Mutating a minibinder against a cyanobacterial response regulator

The target is a two-component system response regulator from Cyanophyceae, or possibly one domain of it. The binding site combines an exposed strand, neighbouring helices, an aromatic patch and a loop near the N-terminus.

Target sequence: MIAEQFKPLHSELPHRLLVIEDSEEDYEMFMRVVNKNSIKCLIHHSETGEEALKFLQNSNKEKFPNPSLILLDLNLPGINGKKVLQKIKSDPFFNLIPVVIFSSSSHSKDIEDCYSKGANAYVIKPMNVILLEEYIKTILSHWLNVNTPCSKML

Starting minibinder, 68 residues: SAVYNMNVGAGDFFAIVKASMVLEETTDPATFERRLREVREEFPEPFKSPKVRDYVAYVVERFRRRLQ

Co-folded model of the target and the binder:
Amino acid sequence: MIAEQFKPLHSELPHRLLVIEDSEEDYEMFMRVVNKNSIKCLIHHSETGEEALKFLQNSNKEKFPNPSLILLDLNLPGINGKKVLQKIKSDPFFNLIPVVIFSSSSHSKDIEDCYSKGANAYVIKPMNVILLEEYIKTILSHWLNVNTPCSKML
Amino acid sequence: SAVYNMNVGAGDFFAIVKASMVLEETTDPATFERRLREVREEFPEPFKSPKVRDYVAYVVERFRRRLQ
Repeated sequence: MIAEQFKPLHSELPHRLLVIEDSEEDYEMFMRVVNKNSIKCLIHHSETGEEALKFLQNSNKEKFPNPSLILLDLNLPGINGKKVLQKIKSDPFFNLIPVVIFSSSSHSKDIEDCYSKGANAYVIKPMNVILLEEYIKTILSHWLNVNTPCSKML
Repeated sequence: SAVYNMNVGAGDFFAIVKASMVLEETTDPATFERRLREVREEFPEPFKSPKVRDYVAYVVERFRRRLQ
């Protein structure tokens, strides 16, 4: 009874995830993991950096709450993932949103560049499907269920 | 408990978020019904979606349980 009184009783908002990924195959695999594991979140999929930034700007213009987590692939058509990361982290409306890089790149320069631009984590996509499932589950469990999001009142 | 794992377009996404905000912000039954009707009017196409309708049914059920 007392423990239930300390639950966040005033938050009926679903966990909100923005996935920025141009590969239909990678996104379908991601969604398969989400569905298989009954992960409770509301997901918007953007295939380009431009679409993702437009989604965030429209959401802000209409005064909707920010995503709880952004999952960002580096290899995007048009504006690349590092540029998307930089634009999000330099914007006072979006800079507190957790951005987790989920990329096949293991190049140390990519990792260094993303952290210097404010990435909250960098996760290399494993080639093993079983490990991929465990990584996705771990990322979502931490950032949606364990992490305490930062609210910014402007 | 019918909580949805949902991959939705932007319109459906925002309709669901707005319905959840009504649930979070409202305690009065008449106000809840009025505000939820306003969401439906703001998002007419998303409310044709089975996913959005199922989520809104969940929101209504959550509100009703708070009254008990």

All structures and outcomes here are computed predictions that have not been checked by experiment.

At the start, the binder's M6 and V8 pair their backbones with the target strand around C41 and I43. The binder's first helix lays F13, F14 and V17 across a surface that includes target L42, F55 and F64. Farther along, binder L23, E24 and R62 gather around target E12. Each round mutates the incumbent, the best design so far, and its mutations are kept only if the result scores above it.

Round 1 combines F14N in the first helix with Y55D in the fourth, and scores below the starting design. Binder F14 rests against target F55, S59 and F64, while binder Y55 only grazes target E12 and P14. The mutant cannot be placed reliably on the target. Losing a ring from the aromatic patch is a plausible cause, though the two mutations are not separated.

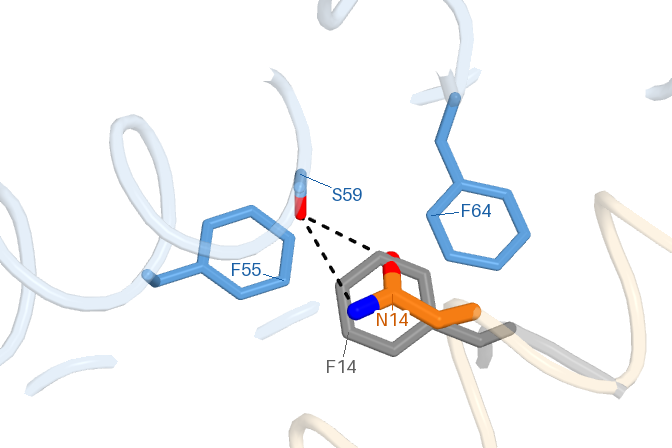
F14N beside target F55, S59 and F64, with the old side chain gray, the new one orange and target residues blue. In every panel, a dashed line is a polar contact in that particular model; some don't hold up in repeat predictions, and the text doesn't count them.

Round 2 makes V3I in the N-terminal loop and F13Y in the first helix. The result is expected to be a much stronger binder and becomes the incumbent. V3 brushes target K40, whereas I3 finds no lasting partner. Y13 keeps the phenylalanine's packing against target R16, L42, H44 and F55, though not I43. A hydroxyl-bearing ring may suit this partly polar surface, but no new hydrogen bond appears, and neither mutation can take the credit alone.

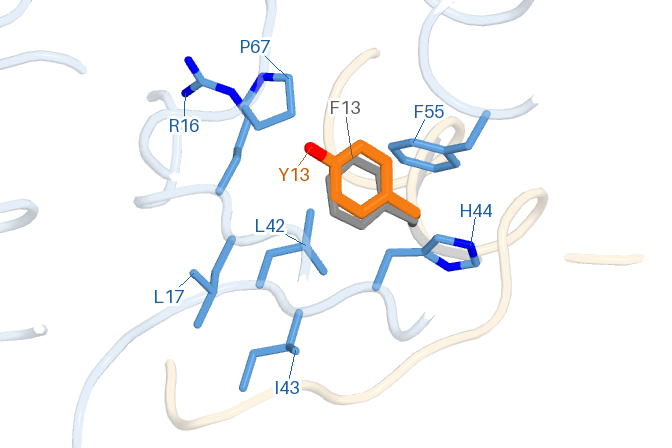
F13Y among target residues including R16, L42, H44 and F55.

Round 3 tries G9S, in the loop between the binder's strand and first helix, and scores about level with the incumbent. Serine, like glycine, only skims target H44. Binder V8 gains packing against target L42 without evident benefit, and G9 stays.

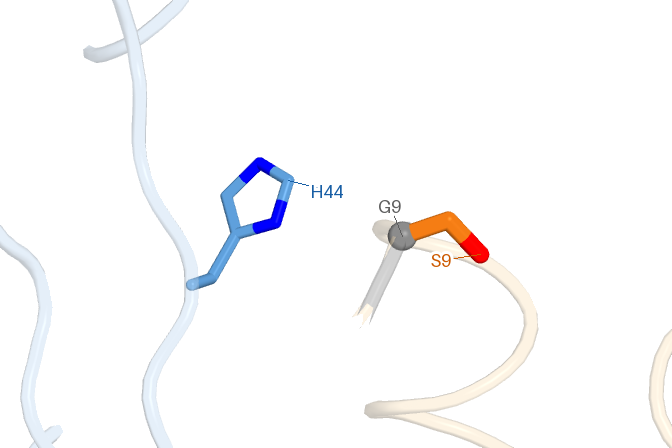
G9S next to target H44.

Round 4 introduces I3L and Y13L, which together are predicted to impair binding severely. No reliable bound arrangement emerges. Since I3 has no stable contact at this stage and Y13 lies against target R16, L42, H44 and F55, the likelier cause is position 13, where a branched leucine may not replace a broad, flat ring.

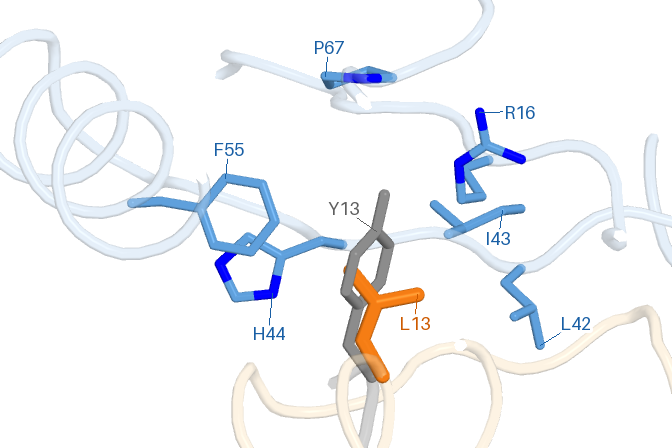
Y13L with target R16, L42, H44 and F55 nearby.

Round 5 pairs I3M with L23K in the first helix and scores far below the incumbent. Position 3 still makes no lasting contact. K23 replaces leucine's packing against target E12 with a salt bridge, but the binder shifts on the target. An attractive charge pair can therefore accompany a poorer overall fit.

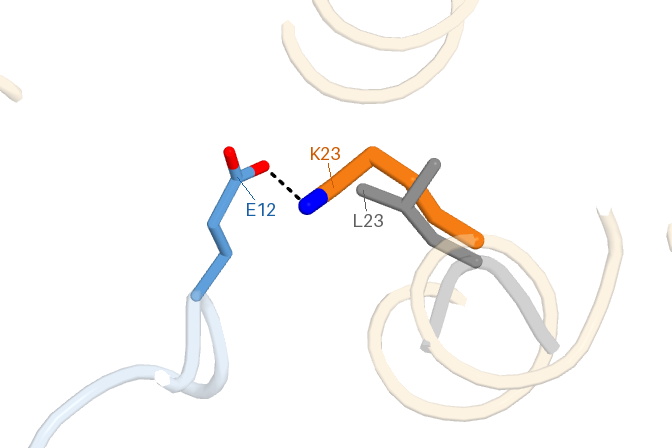
L23K beside target E12.

Round 6 tests F14Y alone, giving what is expected to be a weaker binder. The tyrosine still lies against target F55, S59 and F64, and adds hydrogen bonds to the backbone of F55 and S59. One reading is that these bonds do not repay the cost of taking the hydroxyl out of water, so the patch prefers a wholly nonpolar ring.

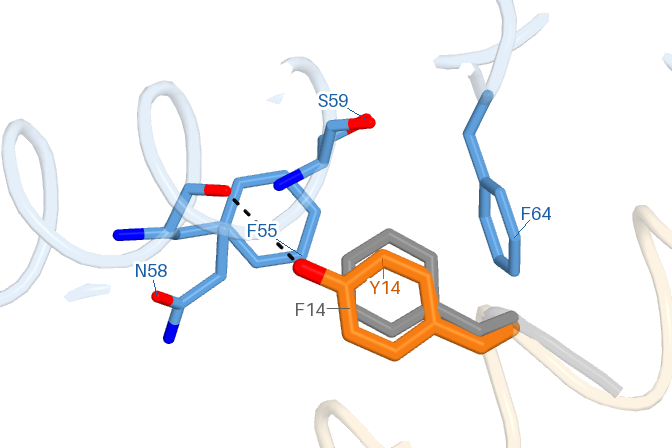
F14Y with target F55, N58, S59 and F64.

Round 7 brings in I3W and L23Y, and the pair is predicted to impair binding. W3 reaches target P14, Y23 rests on target E12 as leucine does, and binder V8 picks up target L42. The added contacts do not explain the decline.

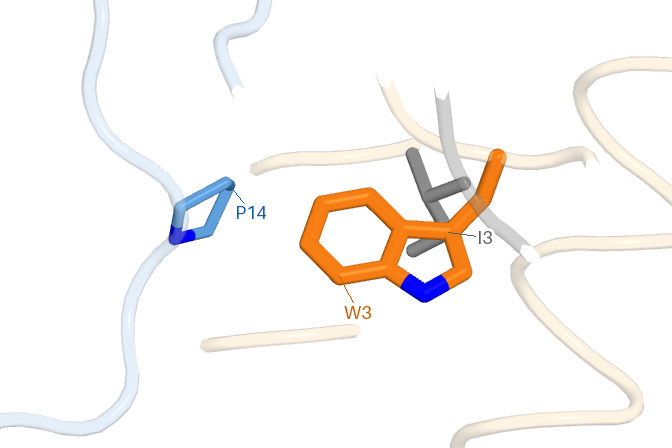
I3W near target P14.

Round 8, with N7L in the strand and F14A in the first helix, scores far below the incumbent. The mutant has no dependable placement on the target. Leucine cannot make the side-chain hydrogen bond that N7 forms with target Y27, and alanine lacks the ring that covers target F55, S59 and F64. Either loss could matter, and the second fits the earlier results at position 14.

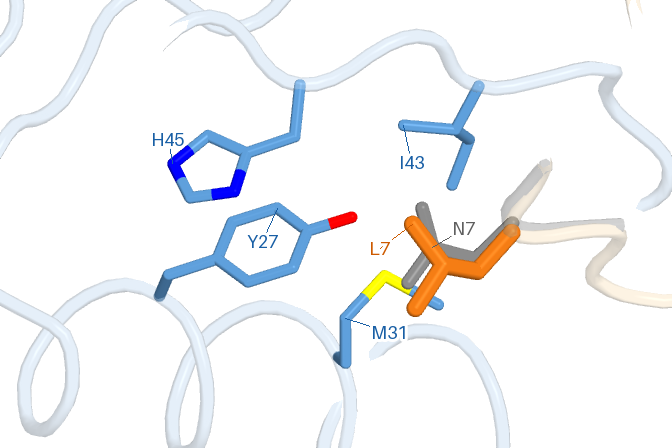
N7L with target Y27, M31, I43 and H45.

Round 9 makes N5G, in the loop before the strand, and N7S. These are predicted to improve binding, and both pass into the new incumbent. N5 leans on target V34 and N35 and hydrogen-bonds to N35, whereas G5 bonds backbone to backbone with target I39. S7 keeps the hydrogen bond to target Y27 and the packing on M31. Glycine's flexibility may let the strand pairing extend, although its effect is not isolated from the serine's.

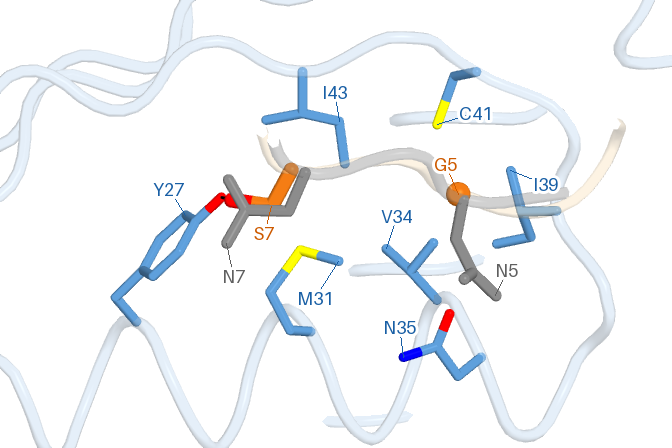
N5G and N7S among target residues including Y27, M31, N35 and I39.

Round 10 shortens side chains in the first helix with I16V and E24A, leaving predicted binding about the same. Valine still reaches target L42. Alanine touches target E12 but gives up the glutamate's packing on S11 and its hydrogen bond to the E12 backbone. Both positions seem to tolerate smaller residues, but neither mutation is kept.

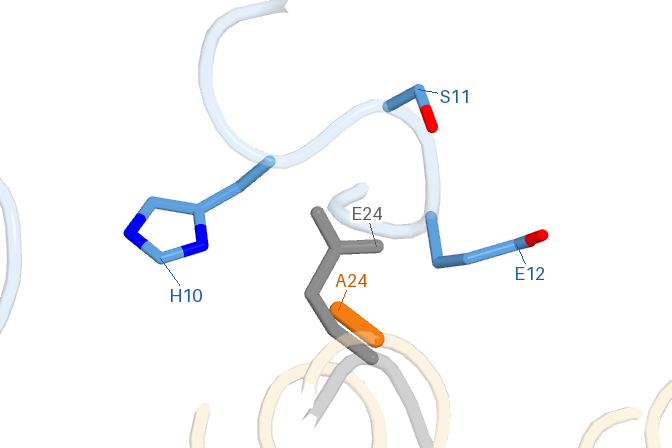
E24A beside target H10, S11 and E12.

Round 11 places S20E in the first helix and is expected to give a weaker binder. The side chain's contact moves from target L13 to P14, and target E12 loses both its packing with binder L23 and its salt bridge with binder R62. A longer, negatively charged residue probably unsettles this loop, which already carries an acid.

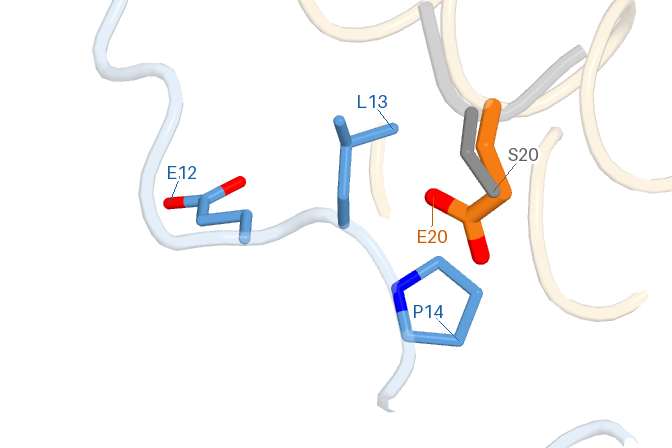
S20E with target E12, L13 and P14.

Round 12 puts K18G in the same helix. It scores above the incumbent and replaces it. K18 lies against target F64, which glycine hardly reaches, but the neighbours adjust: binder F14 gains target N58, binder M21 gains P65 as V17 loses it, and binder E24 gains H10. Glycine usually costs helix stability, so the benefit may come from letting the helix settle differently against the target.

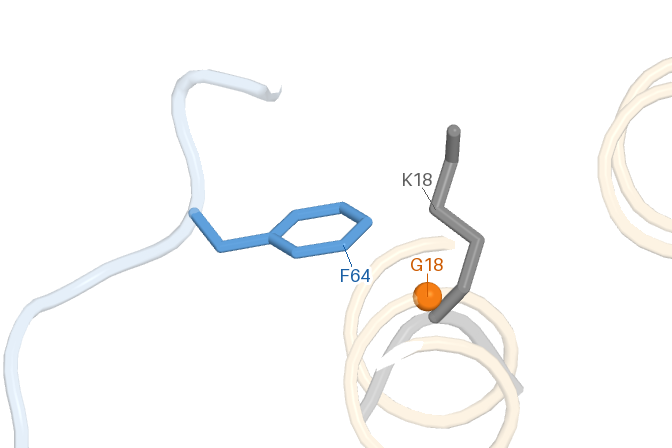
K18G next to target F64.

Round 13 combines V8Y in the strand with L23Y and is predicted to impair binding greatly. Y8 retains the backbone bonds to target I43 and H44 and adds packing on L42, while Y23 stays on target E12. However, binder M6 loses its backbone bond to target C41 and its packing on L42, and binder E24 leaves target H10. The bulky ring at position 8 may disturb the strand pairing, though L23Y could also contribute.

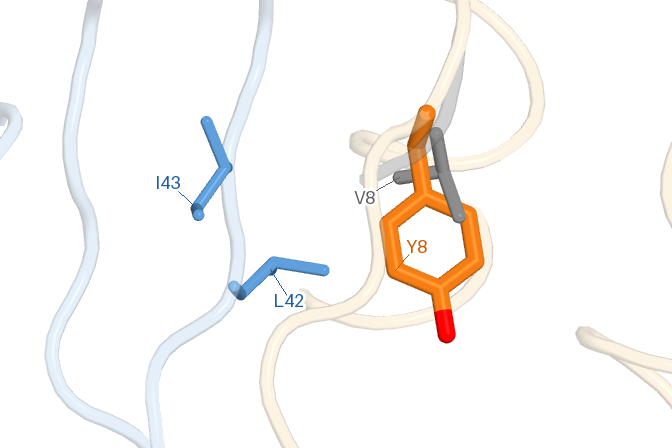
V8Y beside target L42 and I43.

Round 14 makes Y4L in the N-terminal loop and R62E in the fourth helix, and scores below the incumbent. L4 preserves the tyrosine's contacts with target S38 and K40. E62 on the binder loses the arginine's packing and salt bridge with target E12 and finds no stable substitute, while binder E24 loses contacts with target H10 and S11. The charge reversal is the more likely cause.

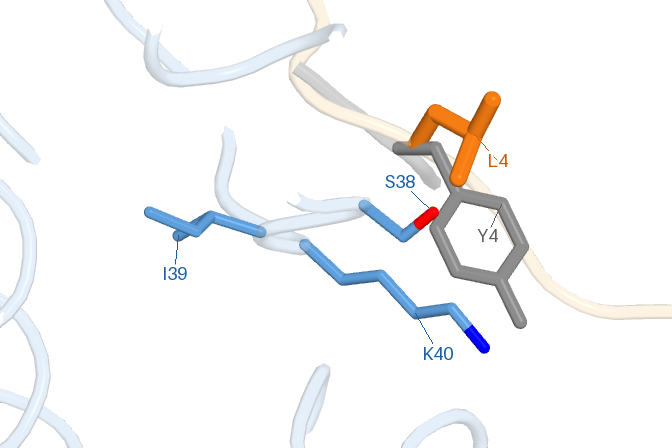
Y4L with target S38, I39 and K40.

Round 15 tests V17S in the first helix, and the mutant is expected to be a much weaker binder. Valine packs against target F64, whereas serine only grazes L13, R16, L42 and F64. Binder E24 also loses its hydrogen bond to the target S11 backbone. A small polar side chain probably leaves this largely hydrophobic space underfilled.

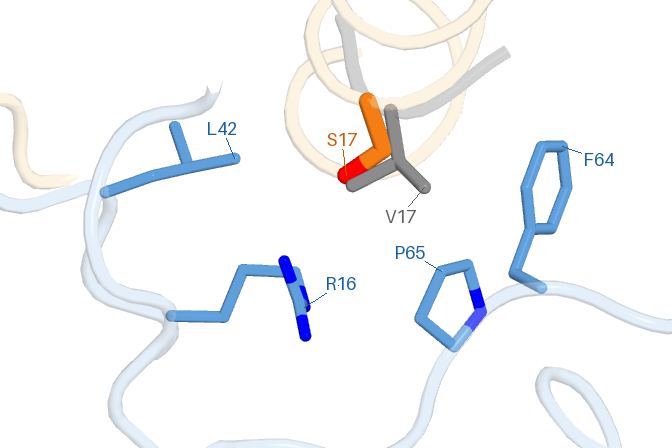
V17S among target R16, L42, F64 and P65.

Round 16 introduces G5L and L23F, which are predicted to impair binding. L5 loses glycine's backbone bond to target I39 and sits loosely near C41, L42 and I43, and binder M6 comes off target L42. F23 keeps the contact with target E12. This fits a role for glycine in shaping the loop, without excluding a cost from F23.

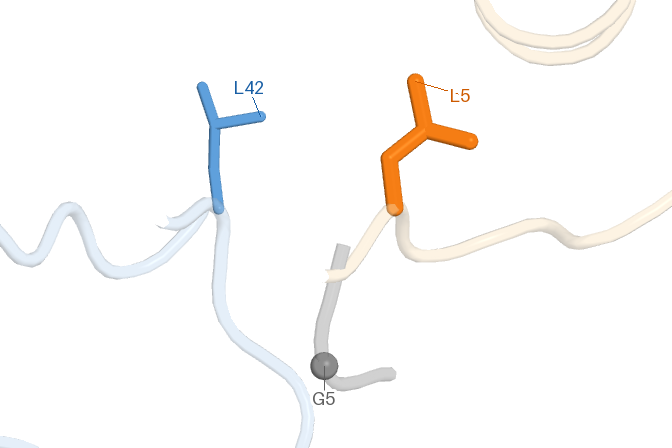
G5L near target L42, with the old binder laid onto the new pose.

Round 17 pairs Y4R with S20W and scores below the incumbent. R4 gives up the tyrosine's packing on target S38 and K40, perhaps because it shares the lysine's positive charge. W20 spreads over target E12, L13 and P14 and bonds to the E12 backbone, yet binder E24 now sits close to the like charge of E12. These costs may outweigh the tryptophan's wider contact.

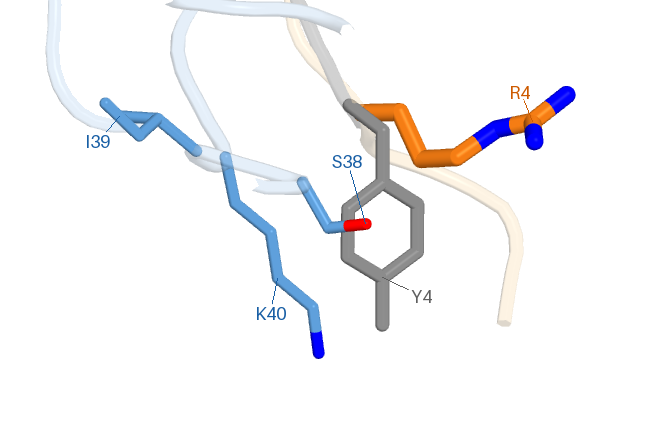
Y4R beside target S38, I39 and K40.

The best design overall is the incumbent from round 12, carrying V3I, N5G, N7S, F13Y and K18G. It is expected to be a much stronger binder than the starting design, and its interface is modelled with confidence.

Final sequence: SAIYGMSVGAGDYFAIVGASMVLEETTDPATFERRLREVREEFPEPFKSPKVRDYVAYVVERFRRRLQ

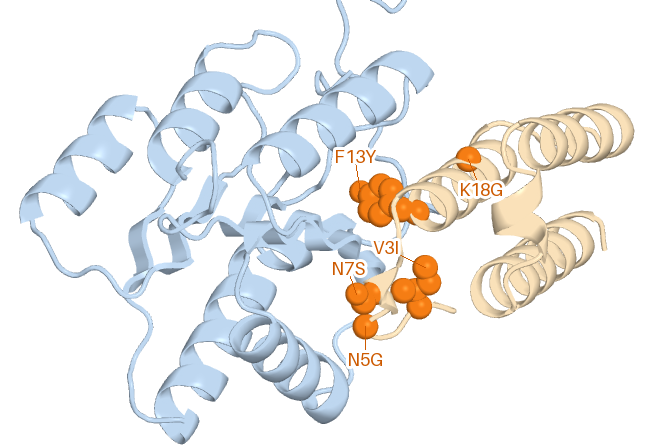
The final complex, with the target pale blue, the binder pale orange and side chains that differ from the start as orange spheres.

The predictions favor a binder that pairs its backbone with the target strand and covers the adjacent hydrophobic surface with a helix. Binder G5, M6 and V8 supply the backbone bonds along target I39, C41, I43 and H44, and a small polar residue at position 7 bonds to target Y27. Ahead of the strand, Y4 rests on target S38 and K40, and in the final model I3 reaches target P14 and L42.

On the helix, the favored residues are tyrosine at 13 for the mixed surface around target R16 and H44, phenylalanine at 14 for target F55 and F64, and a nonpolar valine at 17. Glycine is preferred to lysine at 18. Near target E12, the best designs keep a small serine at 20, leucine at 23 and a positive arginine at 62.

The predictions argue most directly against polar substitutions at 14 and 17 and an acid at 20. With less certainty, because these mutations come in pairs, they also disfavor losing the ring at 13, bulky residues at 5, 8 and 20, lysine or aromatics at 23, and a negative charge at 62.